Mutating a nanobody against ribose-5-phosphate isomerase A

The starting design was a nanobody seated against a patch of loops and strands on bacterial ribose-5-phosphate isomerase A, with all three CDRs in contact. Every structure here was modeled, and every binding outcome was predicted rather than measured.

The target: MPHDADATTRFKRQAGEAAAQEVRSDMVVGLGHGSTAVWALREIGRRLAAGEITNVRGVPCSRAVAEDARAAGIPLLDLPGPDDEATGTPFIDLTIDGADEVDPALNLIKGGGGALLREKIVAQASRREIIVADADKLTSALGTRFALPVEVLADAAGLVARFLRRLGAEPALRRRKDGSPFVTDAGNHILDCRLSPLAAPGAAEDLAAKLGQRAGIVAHGLFLKLCDELVVAGPDGLKRLSPPAPTER

The starting nanobody: QVQLQESGGGLVQPGGSLRLSCAASGFTFLLYEMYWVRQAPEKGLEWVSTIIFDSGITYYADSVKGRFTVSRDNAKNTLYLQMNSLKPEDAAQYYCAKLHITEPLTLELYRGQGTQVTVSS

Predicted starting complex, target first:
Amino acid sequence: MPHDADATTRFKRQAGEAAAQEVRSDMVVGLGHGSTAVWALREIGRRLAAGEITNVRGVPCSRAVAEDARAAGIPLLDLPGPDDEATGTPFIDLTIDGADEVDPALNLIKGGGGALLREKIVAQASRREIIVADADKLTSALGTRFALPVEVLADAAGLVARFLRRLGAEPALRRRKDGSPFVTDAGNHILDCRLSPLAAPGAAEDLAAKLGQRAGIVAHGLFLKLCDELVVAGPDGLKRLSPPAPTER
Amino acid sequence: QVQLQESGGGLVQPGGSLRLSCAASGFTFLLYEMYWVRQAPEKGLEWVSTIIFDSGITYYADSVKGRFTVSRDNAKNTLYLQMNSLKPEDAAQYYCAKLHITEPLTLELYRGQGTQVTVSS
């Protein structure tokens, strides 16, 4: 670890609070899960309480975020039901979320907090996704430092683990401190997959395609072409980065 | 003012060894993942190895595993690549590299001028 915990917390706060300034009145805002995204959530709450913005409603990426949003005074909005009349545009104006790794294309690994399924649903429903991170999250190739989370139906976890091993990954069942399996908000398990860095052109896309076709996998931590802006803070200051190619949603 | 200066390349026989060095300046070296990449004639850049901030964790391309060792000396701001059991297919221009944020738009790989490695009888 290149910095002490106090410095890392300051960078996370700086990035989160900077991203929160992009929120405008009347927006529906996706509220990300994690230690960096929480600073954006708190700043949105502060701006609402101060009257700087009005009529902002949040879509939380987890039950824990929903609790944080209520404590911060952010009114919550459910995702639309199948019978709701929704036309044309993305449901969510802006989502602010964190990441575990970010590569030069602004592709991500996410899922360290266990909220990856709903985080991806929210990202895909967003007109714009801002990712907030401290600089330690930057890497040249996804998988270099962070094991890829794969969310699986509990009943299928053993067979999915065998499939992942055939792909060359080293899956490990995520566990709570007491040794019991970690359980997501949706009732699923997570396999944390160590793999070689995805450095070859197209490697992340190829892996995502294979994971997406495997029955029993509910979601995975590869968030490809879902970041419209990265707000990153580190010892060299705060930076805002755009992806080299447009996102597709 | 970021500078990366590679050295240590040269001509070596198959099976021989070389040690590459990369002198770094203009940034806080210990805070960056560092990379070795190479480029053979008429080929694209190929990733060779990665070393994490404190030199505890390293990664290698399959083509070089067991033969190459990356290391760093954070006190001297220097990155190294020890290359053993060299093969003709290792002949390339070798670059050290780091992630670089260009004018506020993109994250890119910055590399030095490179050093040439030639492997022949």

Numbering runs sequentially along each chain. In CDR1, E33 and Y35 made polar contacts with target T139, S140 and R145. In CDR2, I52 and F53 leaned on target R145, with Y59 against target T144 and P197. CDR3 laid the aliphatic side chains of L99, I101 and L107 around target L138 and L241.

The first step combined Y32N and Y35F, which badly hurt predicted binding. Y32 had only grazed target D236, while Y35 had hydrogen-bonded to the backbone of target S140. The variant could not be placed reliably. Losing the Y35 hydroxyl was a plausible cause, though the pair left that unsettled.

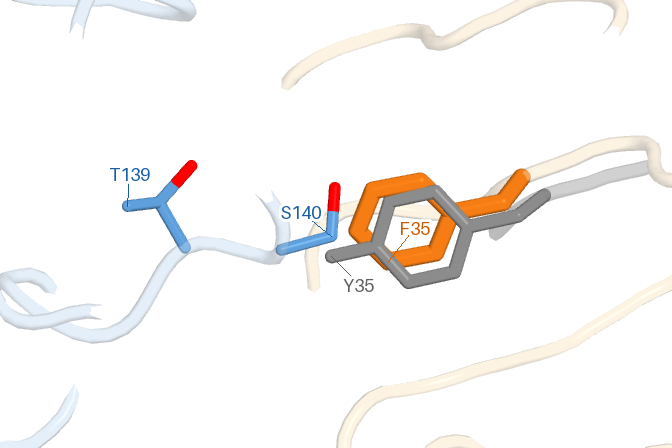
Y35F beside target T139 and S140, with the old side chain gray, the new one orange and target residues blue. Each close-up shows one of several predicted models, with close polar atoms joined by dashes; the text goes by what most predictions agree on, which may be fewer bonds.

I101T with T106R was predicted to make binding much weaker. I101 had rested against target K239 and L241, T106 had been peripheral, and no dependable pose remained. Threonine's smaller, more polar side chain may have suited that nonpolar contact poorly, or the added arginine may have interfered.

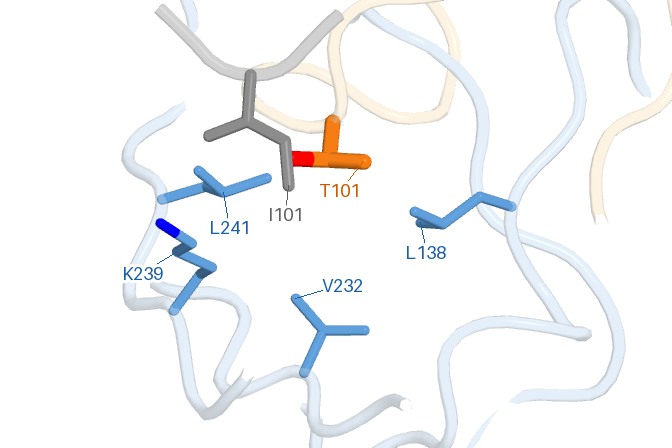
I101T overlaid on the parent's pose, near target K239 and L241.

Once Y35S was made, the modeled interaction was undermined. The binding position became uncertain, probably because serine, despite its hydroxyl, was too short to replace tyrosine's hydrogen bond and packing at target S140.

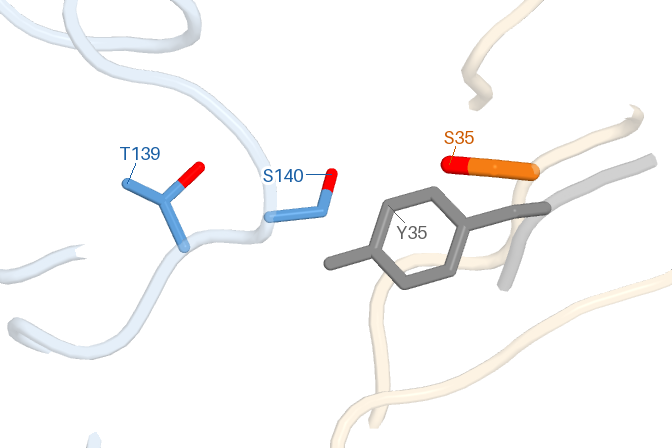
Y35S beside target T139 and S140.

Next came L107F, and predicted affinity fell sharply. Leucine had nestled against target P104 and L138, whereas the phenylalanine variant found no convincing fit. Both residues are hydrophobic, so size or shape was the likelier problem.

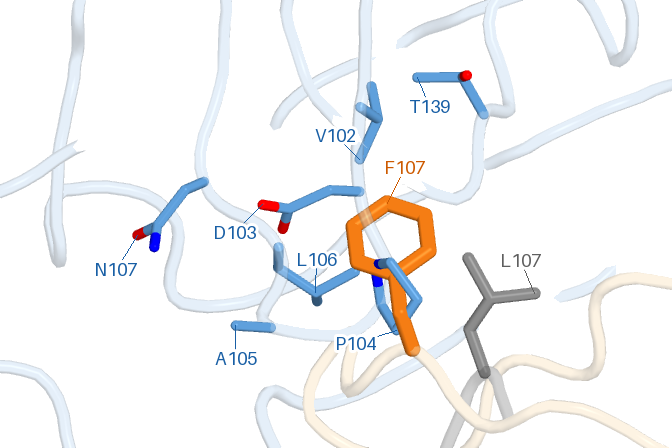
L107F overlaid on the parent's pose, near target V102, D103 and P104.

The pairing of F53G and L105F hurt predicted binding. Glycine gave up the ring's contacts with target P2 and R145. F105 only brushed target R240, L241 and S242, without the backbone hydrogen bond that L105 had made to S242. Either loss could have mattered.

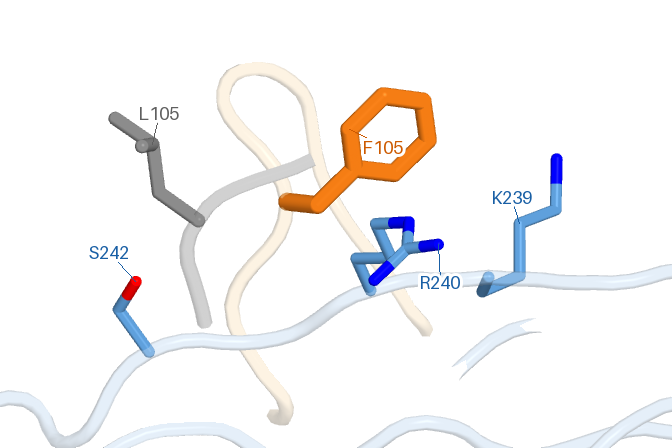
L105F beside target K239, R240 and S242.

According to the prediction, L99V made binding far weaker. L99 had lain across target L138, T139 and S140, and the variant had no trustworthy pose. Valine is one carbon shorter and branches closer to the backbone, so it may have failed to reach that loop.

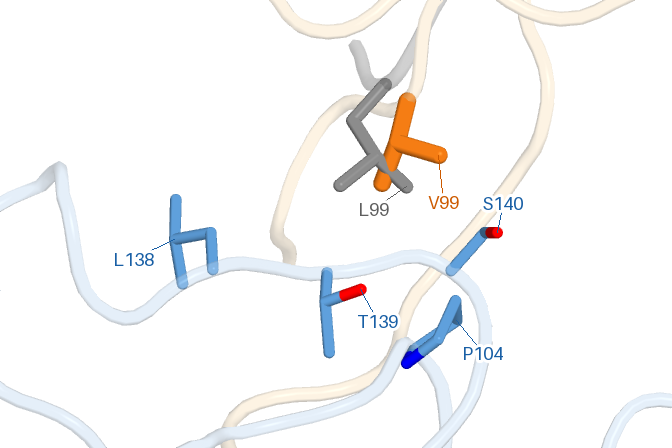
L99V overlaid on the parent's pose, near target L138, T139 and S140.

With Y59W in place, the modeled interaction was greatly strengthened. Tryptophan kept the hydrogen bond to the backbone of target T144 and the packing against T144 and P197, then added R194, L195 and S196. Framework residue W47 also gained contact with target P197. The larger indole ring apparently covered more surface while still supplying a hydrogen-bond donor. This variant became the parent sequence, the basis for subsequent mutations.

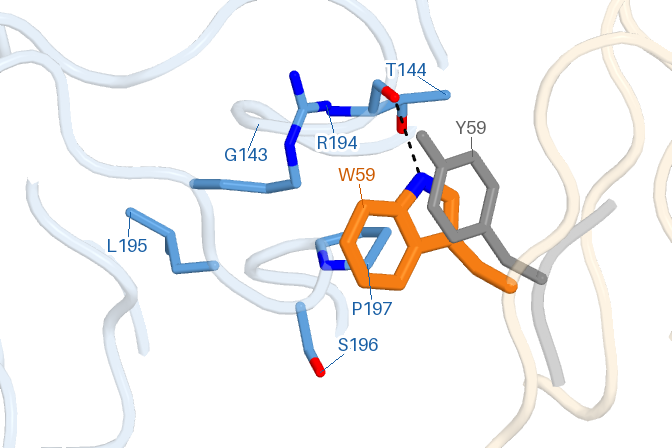
Y59W beside target T144 and R194 through P197.

L31M and E33K followed, and predicted affinity worsened severely. L31 had touched target P2 and H3, while E33 had hydrogen-bonded to target T139 and formed a salt bridge with R145. No reliable pose survived. Repulsion between lysine and arginine was a likely contributor, although the charge reversal was not tested alone.

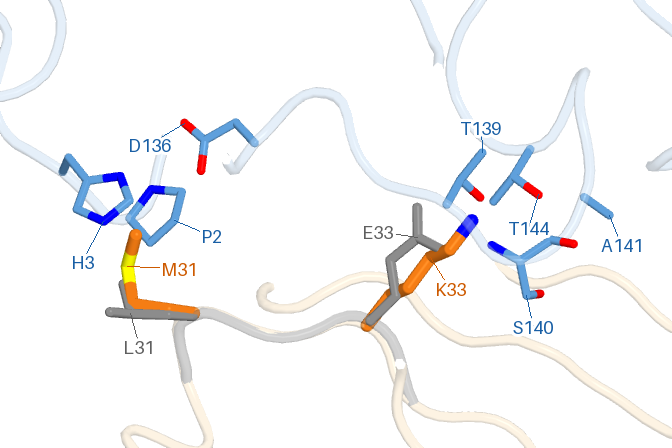
E33K and L31M overlaid on the parent's pose, near target P2, H3 and T139.

Together, L30S, Y32L and F53E helped predicted binding. In the parent sequence, L30 had contacted target P2, Y32 had hydrogen-bonded to target D236, and F53 had rested on target M1 and P2. Those contacts disappeared, but E53 formed a salt bridge with target R145, and L105 recovered its backbone bond to target S242. A second acid beside the arginine may have outweighed the losses. All three mutations entered the parent sequence.

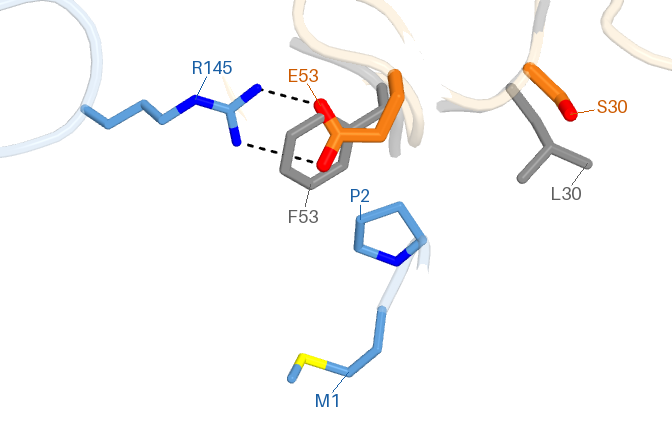
F53E and L30S with target M1, P2 and R145.

The combination of E53D, W59Y and L105Y was computed to bind much more weakly. The shorter aspartate lost the salt bridge to target R145. Y59 kept its bond to target T144 and added one to R194, but lost the packing along R194 through S196. Y105 preserved leucine's contacts, and I52 newly touched target T144, so suspicion fell on positions 53 and 59.

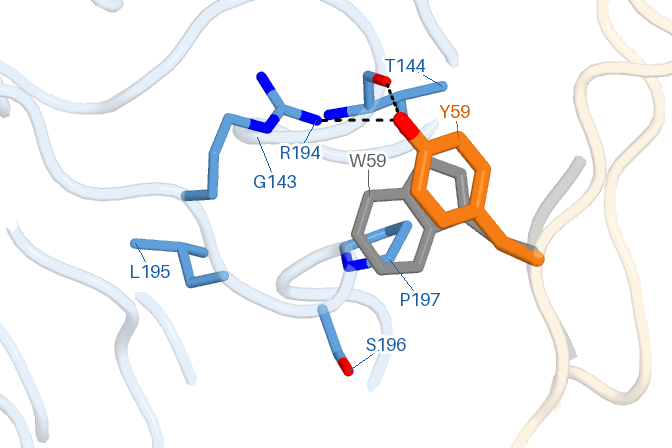
W59Y beside target T144 and R194 through P197.

After I57N, L99F and L105I, the modeled interaction was badly undermined. I57 had skimmed target T144 and R145, L99 had covered target L138 through S140, and L105 had engaged target L241 and S242. The variant had no clear placement. Phenylalanine might have crowded the loop, but the three effects could not be separated.

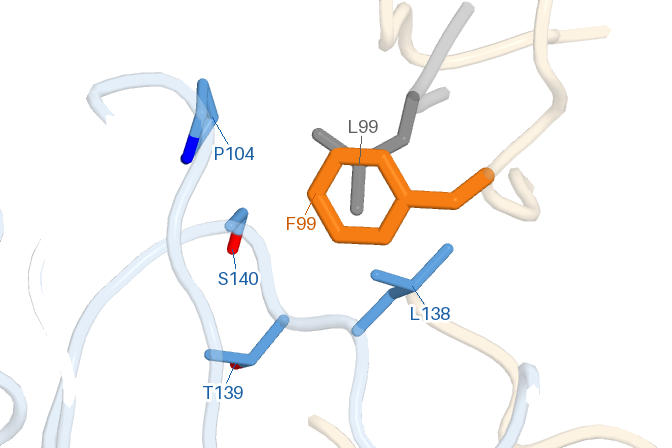
L99F beside target L138, T139 and S140.

The next step brought E33H, E53Y and D54I, and predicted affinity dropped steeply. D54 had made no consistent contact, but both glutamates had been paired with target R145. Removing both salt bridges could explain why no credible pose emerged.

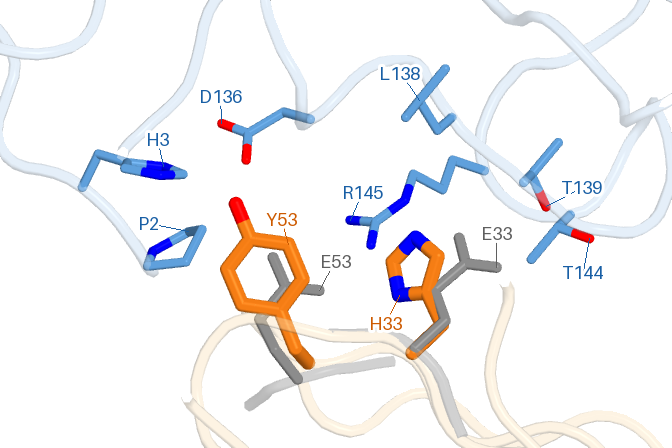
E33H and E53Y overlaid on the parent's pose, near target T139 and R145.

As a set, I52Y, L105E and L109S greatly hurt predicted binding. I52 had pressed against target R145, L105 had packed against target L241, and L109 had lightly touched target S140. The complex could no longer be modeled with confidence. Extra bulk beside the arginine and a charge beside the target leucine were both possible causes.

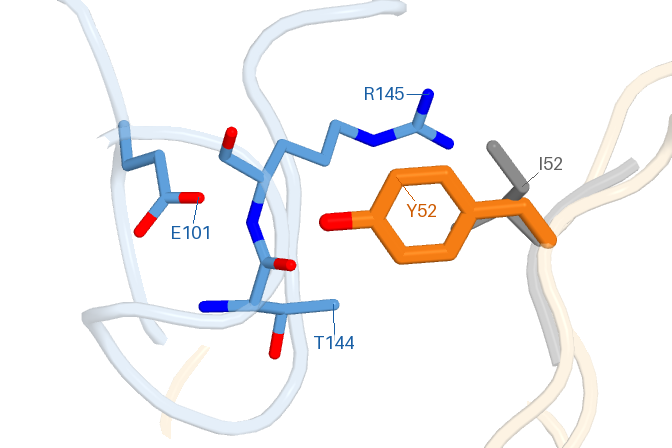
I52Y overlaid on the parent's pose, near target T144 and R145.

The prediction for I52V with L107Y was far weaker binding. V52 still met target R145. Y107 retained target P104 and L138, added packing against target D103, L106 and L241, and hydrogen-bonded to the target backbone at V102, D103 and T139. These richer contacts did not explain the result, though it echoed the earlier aromatic substitution at 107.

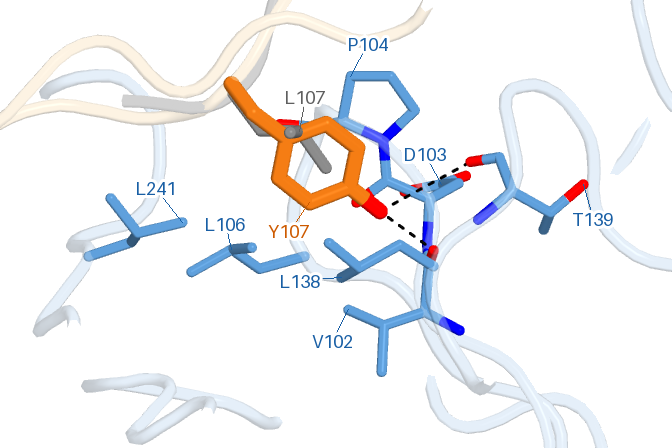
L107Y among target V102, D103, P104, L138 and T139.

Once L31D and P104S were made in the nanobody, the modeled interaction was strengthened. L31 had packed against target P2, whereas D31 only grazed P2 and H3. The nanobody's position 104 made no lasting contact before or after, so the contacts offered no clear reason for the gain. Both mutations joined the parent sequence.

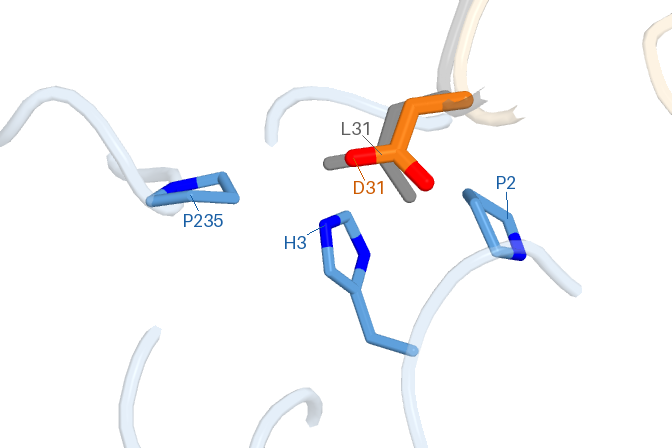
L31D with target P2, H3 and P235.

Then came E53D, W59Y and L105F, and predicted affinity was much worse. D53 scarcely reached target R145, and Y59 gave up target R194 through S196. F105 kept leucine's contacts, while I52 picked up target T144. The lost salt bridge and smaller ring at 59 again seemed the likeliest causes.

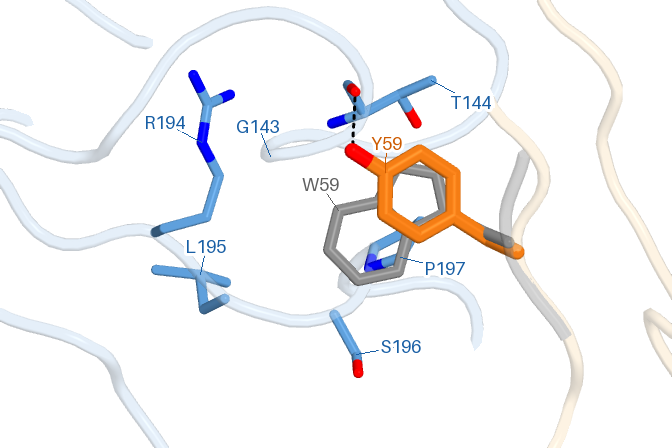
W59Y with target T144, R194, L195, S196 and P197.

Introducing I101W and T106S severely hurt predicted binding. I101 had sat against target K239 and L241, with T106 just brushing target L241 and S242, and the variant had no dependable pose. With the earlier threonine result, this suggested a preference for a medium-sized nonpolar residue at 101, although position 106 changed both times.

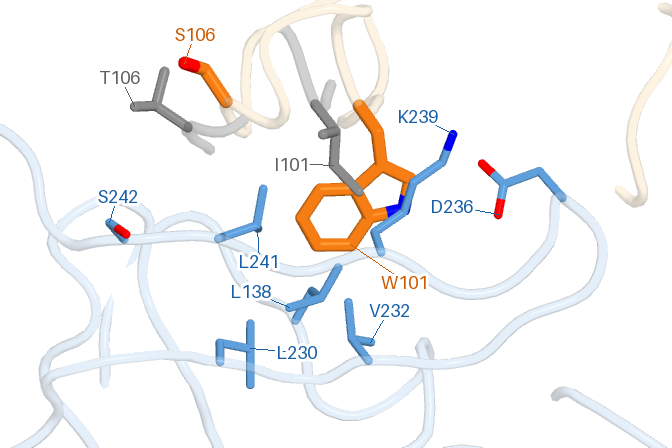
I101W and T106S near target K239, L241 and S242.

The best design overall carried L30S, L31D, Y32L, F53E, Y59W and P104S. It ranked far above the start in predicted binding, with a confidently modeled interface.

Its sequence: QVQLQESGGGLVQPGGSLRLSCAASGFTFSDLEMYWVRQAPEKGLEWVSTIIEDSGITWYADSVKGRFTVSRDNAKNTLYLQMNSLKPEDAAQYYCAKLHITESLTLELYRGQGTQVTVSS

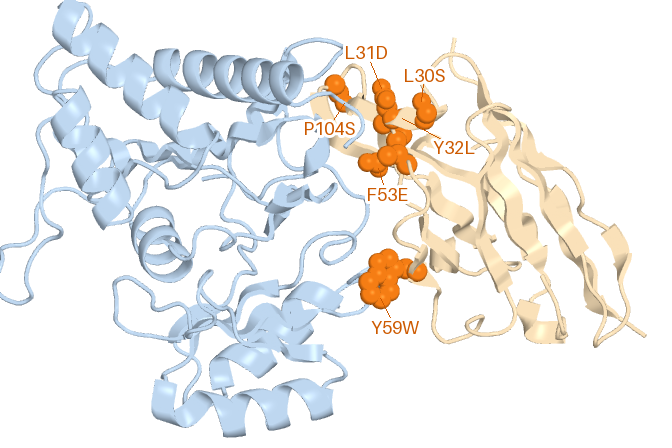
The final complex, with the target pale blue, the nanobody pale orange and side chains that differ from the start as orange spheres.

For this target, the predictions favored tryptophan at nanobody position 59, bonding to the backbone of target T144 and covering R194 through P197. That was the only gain traced to a single mutation. They also favored designs with glutamates at 33 and 53 around target R145, I52 packed alongside, and tyrosine at 35 reaching the backbone of target S140.

In CDR3, they favored leucine at 99 and 107 and, less certainly, isoleucine at 101, against the surface around target P104, L138 and L241. Position 105 bonded to target S242 through its backbone and could keep that bond with other side chains, though every variant that replaced its leucine ranked lower. The changes they argued against were shrinking 35 or 99, putting aromatic rings at 99, 101 or 107, and shortening, removing or reversing the acids facing target R145.